Mutating a nanobody against an alpha/beta hydrolase

The nanobody in this example covers a surface of an alpha/beta hydrolase formed by several loops, parts of the neighbouring helices and a short stretch of strand. Aromatic residues and methionines lie there among lysines and acidic side chains.

Target sequence: MKAKRTKINDIPAIIAGEPSDKAFLYIHGKMGYKEEAYNFAQYACPQGYQVIAIDLPEHGDRKNSKEKLLPWMAAPEIKRTYELLSERYSSISVCAVSIGTWFSMLALQDKKIDKAMFISPIVDMEKLICTMMEWAGVTEEELAERIKIPTDFGETLNWNYLSWVRKNPYKWDKPTDIIYGGKDNMTPRETIERFSKSCATTLTVMEKGEHWFHTPEQMKVLNRWMKANVQE

Starting nanobody: QVQLQESGGGLVQAGGSLRLSCAASGNTSGIGYMGWYRQAPGKEREFVAGIYAFAPNYADSVKGRFTISRDNAKNTVYLQMNSLKPEDTAVYYCAAVNSLTYPQYWGQGTQVTVSS

A model of the two together, with the target as the first chain:
Amino acid sequence: MKAKRTKINDIPAIIAGEPSDKAFLYIHGKMGYKEEAYNFAQYACPQGYQVIAIDLPEHGDRKNSKEKLLPWMAAPEIKRTYELLSERYSSISVCAVSIGTWFSMLALQDKKIDKAMFISPIVDMEKLICTMMEWAGVTEEELAERIKIPTDFGETLNWNYLSWVRKNPYKWDKPTDIIYGGKDNMTPRETIERFSKSCATTLTVMEKGEHWFHTPEQMKVLNRWMKANVQE
Amino acid sequence: QVQLQESGGGLVQAGGSLRLSCAASGNTSGIGYMGWYRQAPGKEREFVAGIYAFAPNYADSVKGRFTISRDNAKNTVYLQMNSLKPEDTAVYYCAAVNSLTYPQYWGQGTQVTVSS
Repeated sequence: MKAKRTKINDIPAIIAGEPSDKAFLYIHGKMGYKEEAYNFAQYACPQGYQVIAIDLPEHGDRKNSKEKLLPWMAAPEIKRTYELLSERYSSISVCAVSIGTWFSMLALQDKKIDKAMFISPIVDMEKLICTMMEWAGVTEEELAERIKIPTDFGETLNWNYLSWVRKNPYKWDKPTDIIYGGKDNMTPRETIERFSKSCATTLTVMEKGEHWFHTPEQMKVLNRWMKANVQE
Repeated sequence: QVQLQESGGGLVQAGGSLRLSCAASGNTSGIGYMGWYRQAPGKEREFVAGIYAFAPNYADSVKGRFTISRDNAKNTVYLQMNSLKPEDTAVYYCAAVNSLTYPQYWGQGTQVTVSS
């Protein structure tokens, strides 16, 4: 598969596939990076797409950056990336993972997107943050007072983040295909089912799947879903 | 390549506690999942606990007794094991998965022995 390393608006990026007027923008999740898009590209490129992936703040070639993975940083970057791509491609679709799905919806809700493919999406960030607060034993009053509270699970709770989430709702009405693990402990089943009903989407559930698909069985299901859903 | 180094195993009485550590080194970009597996003599290796980003999962046999945590700055995961039982006796292996190629990396293991 042909691939090129480049920068888009100074953001580290890859472009996979032969030149085309159709593109998939790939947005990785937390702990991911742009090169993971090669797994998706092996299915999308044979269908006539180029796949463009960027590194989000703190990730990939930006792992030593002081920039943090925040929605007011990531969403504008995704939006500017889309705007540049829209000058070159007649068809833009999005494939996104976990928190990358939320950033993509924030960035692209007002843009023309032919379709979306979401892997283990985050569709209610406020609920997820509140769940993390419960895990950490942190009350809303404590977070508002202290602003930032580190946790034992590798995250820092951030009042400005929670406040921003509450002030920045989104609407998503794009054709969207979703794969969801039935054992996902970040997005409740009811929450994803309600989301999928509201956005004219298909919902594929792997009952034994987790939030992150990583075992050989889980990857087989994910890859099959990717192959099936990149087809028109 | 990724190297995983476990520490913290040992001998403990039933009802006691141990804390295992696993530090990842080398090319750790794209290590999204880290976890613990164990293998008792004569048995197959089984999942104990894992963490992707900040979302922990546990085997039913350890839920409520074991806690997995992660220090991203040190590329280290920890397994706090409380209320240990003799049936927790095993070699405990750290595992990590790279999101690009999905290979599992394994540590050499650390022995945990719980005596009654």

The structures and binding outcomes described here are all predictions, with no affinity measurements behind them. Residues are numbered sequentially along each chain, not by an antibody scheme. Every mutation is in one of the nanobody's binding loops, CDR1 to CDR3. Each design is made from the running best, initially the starting nanobody, and compared with it.

Design 1. A55→V in CDR2 is combined with Y102→T in CDR3. The starting nanobody cannot be placed reliably on the target, so neither original residue has assignable contacts. The design scores below the start. Its placement is also uncertain, which leaves no structural explanation for the effect of these two β-branched side chains.

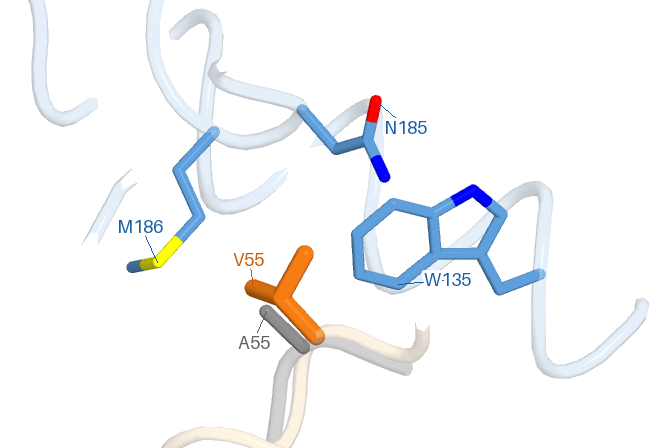
A55→V is shown with target W135, N185 and M186, with the old side chain in gray, the new one in orange and the target's residues in blue. In every panel, a dashed line is a polar contact in that particular model; the description keeps to bonds found in a majority of the models.

Design 2. A55→V is made alone, enlarging an alanine with no known partners. By the model, this nanobody is less likely to bind than the start. Valine is thus unfavorable in this background even without the CDR3 mutation, but with no dependable pose the reason stays unknown.

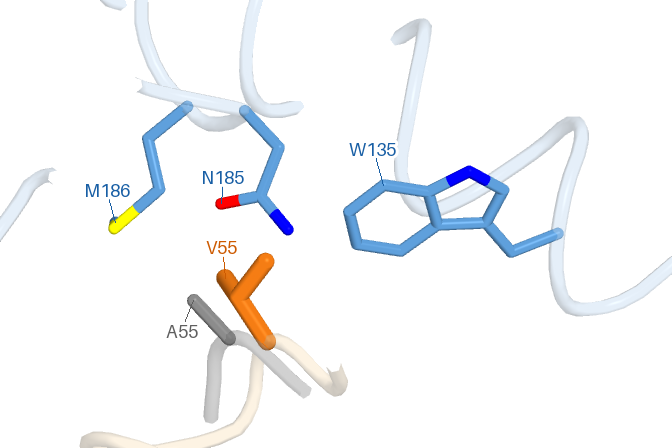
A55→V is shown with target W135, N185 and M186.

Design 3. Y33→L replaces an aromatic ring in CDR1 with an aliphatic side chain, while A55→T adds a hydroxyl and a branch in CDR2. Neither old residue has a defined place on the target. The pair scores below the start. Again no reliable complex emerges, and the two effects cannot be separated.

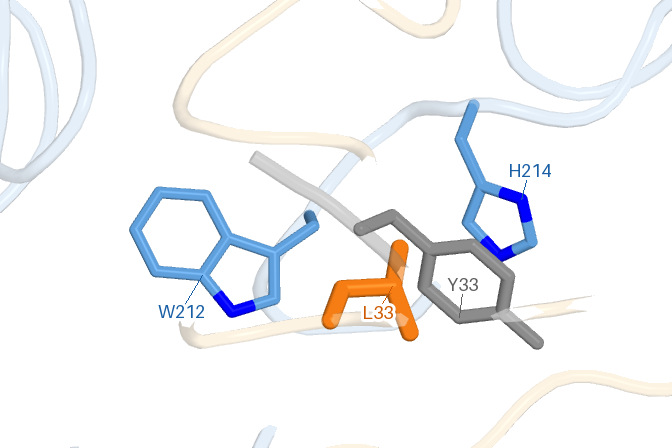
The nanobody's Y33→L is shown with target W212 and H214.

Design 4. S29→H, F54→Y and V97→F each enlarge a residue of unknown contacts, one in every CDR. The model rates the result less likely to bind. The added bulk does not settle the nanobody on the target, and the start remains the running best.

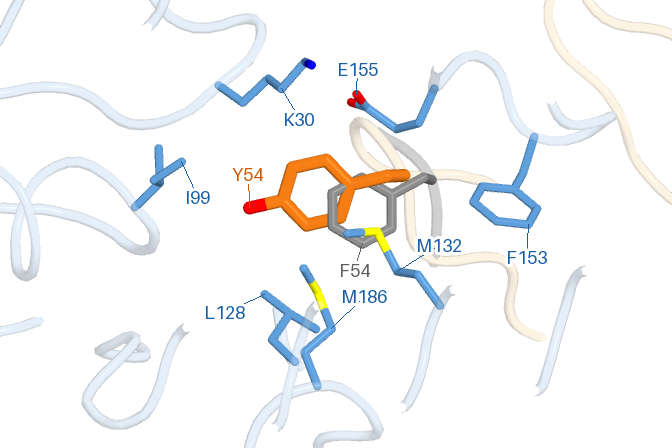
F54→Y is shown with target K30, I99, L128, M132, F153, E155 and M186.

Design 5. S99→R, Y102→R and P103→E put charges at three CDR3 positions whose contacts are so far undefined. This design scores above the start and becomes the running best. The nanobody now has a credible pose. R99 forms a salt bridge with target E36, hydrogen bonds to the backbone of target M31, and lies against target M31, G32 and W212. R102 rests on target W212, H214 and M219 and hydrogen bonds to the backbone of target F213. E103 makes no lasting contact. Arginine plausibly suits these loops because its long side chain can cover nonpolar surface while its tip donates hydrogen bonds, although no single mutation can be credited here.

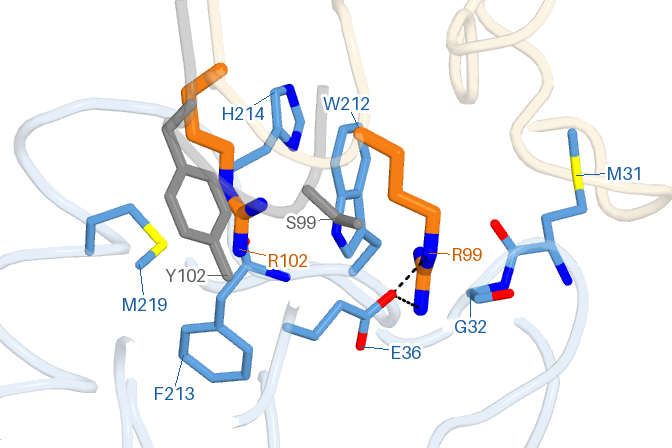
S99→R and Y102→R are shown with target M31, G32, E36, W212, F213, H214 and M219.

Design 6. Y52→S removes a CDR2 ring that leans on target W212. The design falls below the running best. Serine only grazes target M31 and M186. Nearby, F54 loses target W135 and F153, and the A55 backbone loses its hydrogen bond to target N185, although A53 gains target K30 and R99 gains target Y33. The tyrosine probably both covers the tryptophan and positions the rest of CDR2.

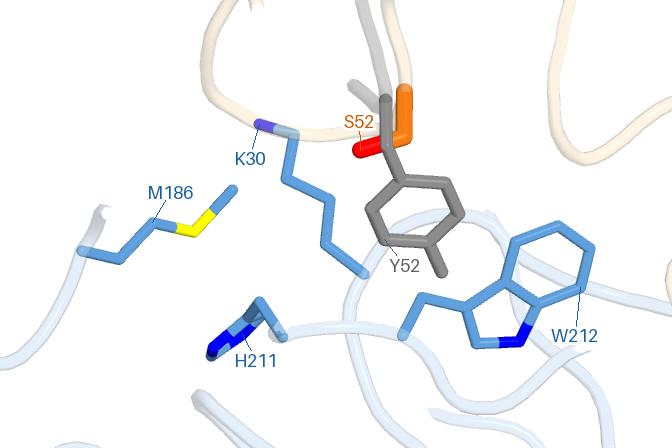
Y52→S is shown with target K30, M186, H211 and W212.

Design 7. Y52→R exchanges the same ring on target W212 for a long, positive side chain. Binding is far less likely, by the model, and the nanobody no longer has a reliable placement. Since neither serine nor arginine substitutes for it, tyrosine's flat, uncharged ring may be what this site needs. Y52 stays.

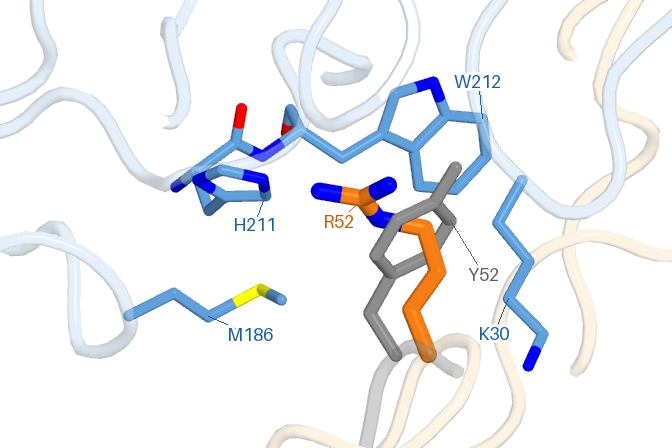
Y52→R is shown with target K30, M186, H211 and W212.

Design 8. Y33→L is made alone, at a nanobody tyrosine that now contacts target W212. It scores above the running best and is carried forward. Leucine keeps target W212 and adds H214, while the A55 backbone gives up its hydrogen bond to target N185. The smaller side chain may fit better against the two target rings. The same mutation was part of the lower-scoring design 3, so either its benefit depends on the new CDR3 or A55→T masked it there.

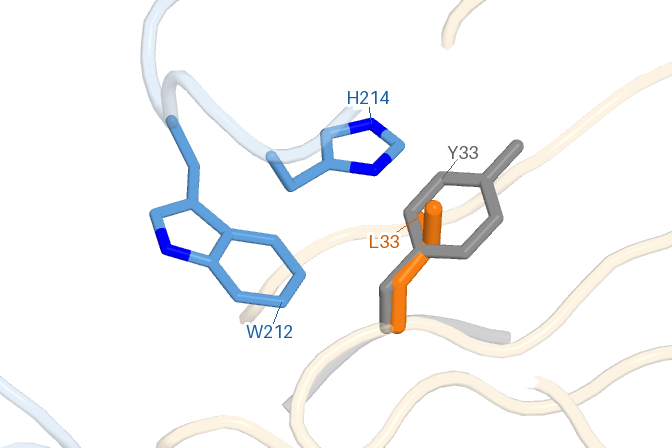
The nanobody's Y33→L is shown with target W212 and H214.

Design 9. S29→D changes a CDR1 serine with no steady partner, and A53→I enlarges a CDR2 alanine that just brushes target M31, F153 and M186. The model finds this design more likely to bind, and both mutations are kept. D29 forms a salt bridge with target K63, and I53 sits against target K30 and M31, though R99 loses its hydrogen bond to the target M31 backbone. Either the charge pair or the fuller nonpolar contact could explain the gain.

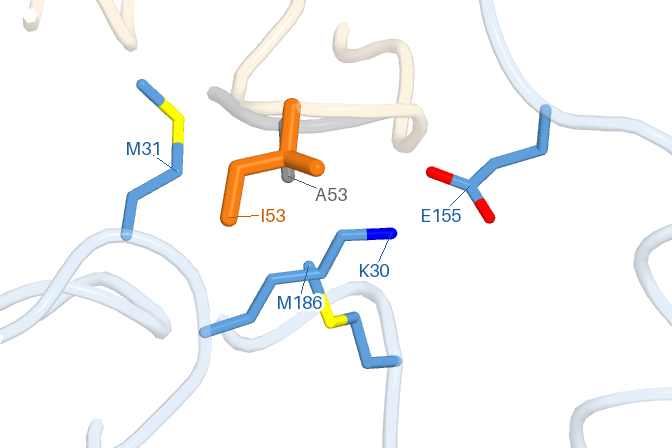
A53→I is shown with target K30, M31, E155 and M186.

Design 10. G30→R in CDR1 accompanies N98→D in CDR3. The glycine makes only glancing contact with target M31, as does the asparagine with target W212. Scoring above the running best, this design replaces it. The new side chains remain peripheral, with R30 skimming target Y33 and D98 skimming target W212. Elsewhere, the D29 backbone hydrogen bonds to target Y33, I53 reaches target M186, and R99 recovers its bond to target M31. The benefit may therefore be indirect, through loop shape, and cannot be assigned to either mutation.

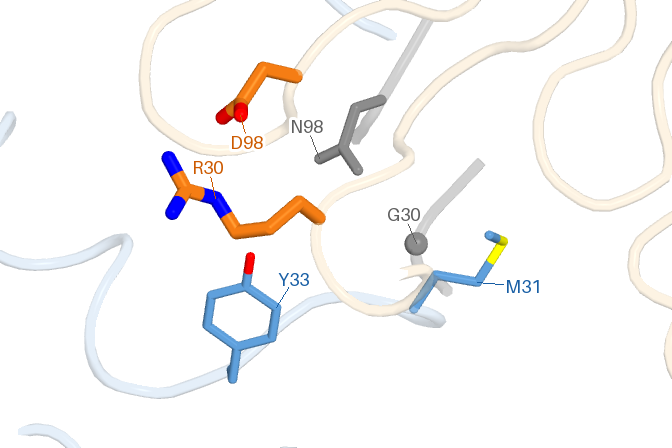
G30→R and N98→D are shown with target M31 and Y33.

Design 11. D29→V removes the charge from a residue that pairs with target K63 and bonds through its backbone to target Y33. The design scores about level with the running best, which keeps D29. Valine preserves the backbone hydrogen bond and loses the salt bridge. That bridge apparently contributes little, which hints that A53→I mattered more in design 9.

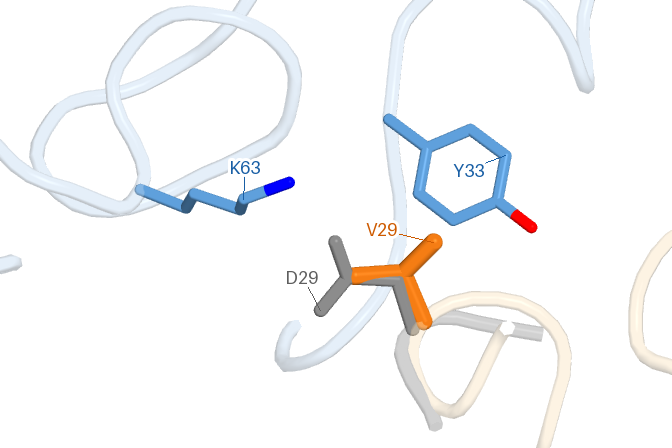
D29→V is shown with target Y33 and K63.

Design 12. I53→W places a large aromatic side chain where isoleucine touches target K30, M31 and M186. This nanobody is more likely to bind, by the model, and becomes the running best. Tryptophan retains target K30 and M186, extends to I99, L128, M132 and E155, and hydrogen bonds to E155. Around it, Y52 picks up target M31 and F54 leaves target E155, while D29 settles against target K63. The indole probably fills a largely nonpolar recess that alanine and isoleucine cannot, while offering its NH to the glutamate.

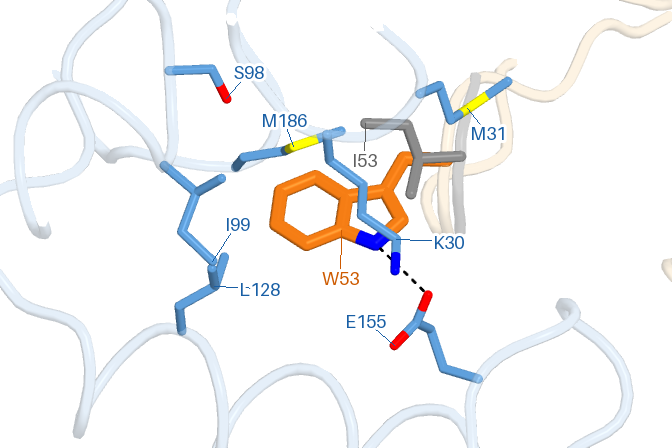
I53→W is shown with target K30, M31, S98, I99, L128, E155 and M186.

Design 13. R102→N shortens the CDR3 residue that spans target W212, H214 and M219 and bonds to the target F213 backbone. The score drops below that of the running best, so arginine stays. Asparagine touches only target H214, hydrogen bonding to its backbone. W53 also loses target L128 and M132, and D29 its bond to target Y33, although Y52 gains target M186 and the L100 backbone bonds to target Y33. A short polar group seems unable to replace arginine's reach.

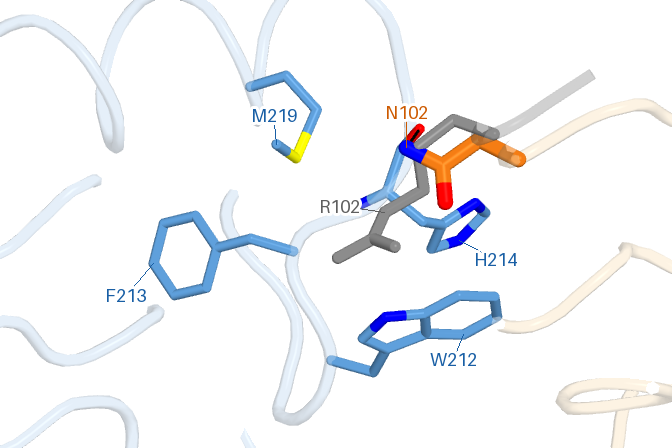
R102→N is shown with target W212, F213, H214 and M219.

Design 14. W53→I is paired with A55→F. The tryptophan occupies the recess and bonds to target E155, while the alanine lies against target W135 and M186. The model judges the pair less likely to bind, and neither is kept. I53 reaches only target K30 and M31. F55 adds target L128 and N185, but I51, Y52 and F54 lose target F153, M31 and L128, respectively. Given design 12, losing the indole is the likely cause, and the effect of F55 alone is unknown.

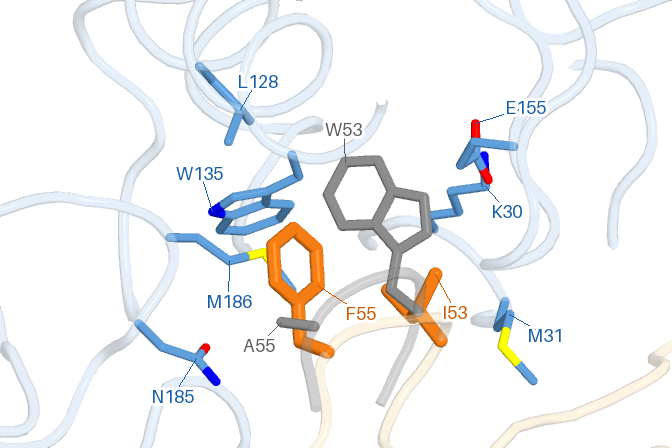
W53→I and A55→F are shown with target K30, M31, L128, W135, E155, N185 and M186.

Design 15. I31→Y alters a CDR1 residue that scarcely meets target M31. With it, R99→G removes the side chain that pairs with target E36, bonds to the target M31 backbone and lies along target G32, Y33 and W212. This design scores below the running best and is set aside. Y31 is as marginal as isoleucine, and G99 only brushes target Y33 and W212. D29 loses its bond to target Y33, while Y52 gains target M186. The missing arginine is the likelier cause, though neither mutation is tested alone.

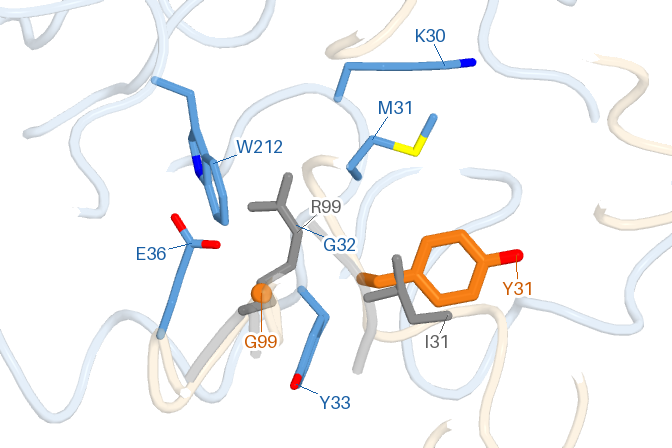
R99→G and I31→Y are shown with target K30, M31, G32, Y33, E36 and W212.

The overall best is design 12, which carries S29→D, G30→R, Y33→L, A53→W, N98→D, S99→R, Y102→R and P103→E. By the model it is far more likely to bind than the start, and its interface is predicted with confidence.

Final nanobody: QVQLQESGGGLVQAGGSLRLSCAASGNTDRIGLMGWYRQAPGKEREFVAGIYWFAPNYADSVKGRFTISRDNAKNTVYLQMNSLKPEDTAVYYCAAVDRLTREQYWGQGTQVTVSS

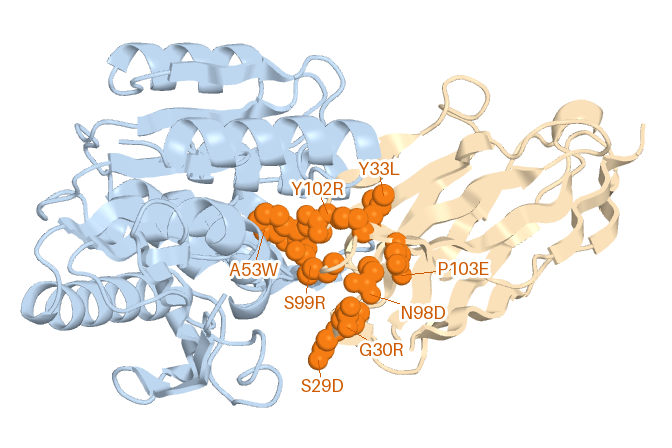
The whole final complex is shown with the target in pale blue, the nanobody in pale orange and the side chains that differ from the start as orange spheres.

Against this target, the predictions favor an aromatic CDR2. Y52 covers target M31 and W212 and bonds to the K30 backbone, W53 combines bulk with a hydrogen bond to target E155, and F54 lies among target L128, M132, W135, F153 and M186. A55 and P56 extend this patch over target W135, while framework residues S69, R70 and N72, never mutated, meet target D152 to G154.

The predictions also favor long, hydrogen-bonding side chains in CDR3, with R99 reaching target E36 and R102 stretching across target W212, H214 and M219. With that CDR3 in place, leucine is preferred to tyrosine at nanobody position 33, whereas the charge at position 29 appears optional. The changes to avoid, by the model, are serine or arginine at position 52, a smaller aliphatic residue at 53, and shortening the arginine at 102 or, probably, at 99. No design tried supports enlarging A55.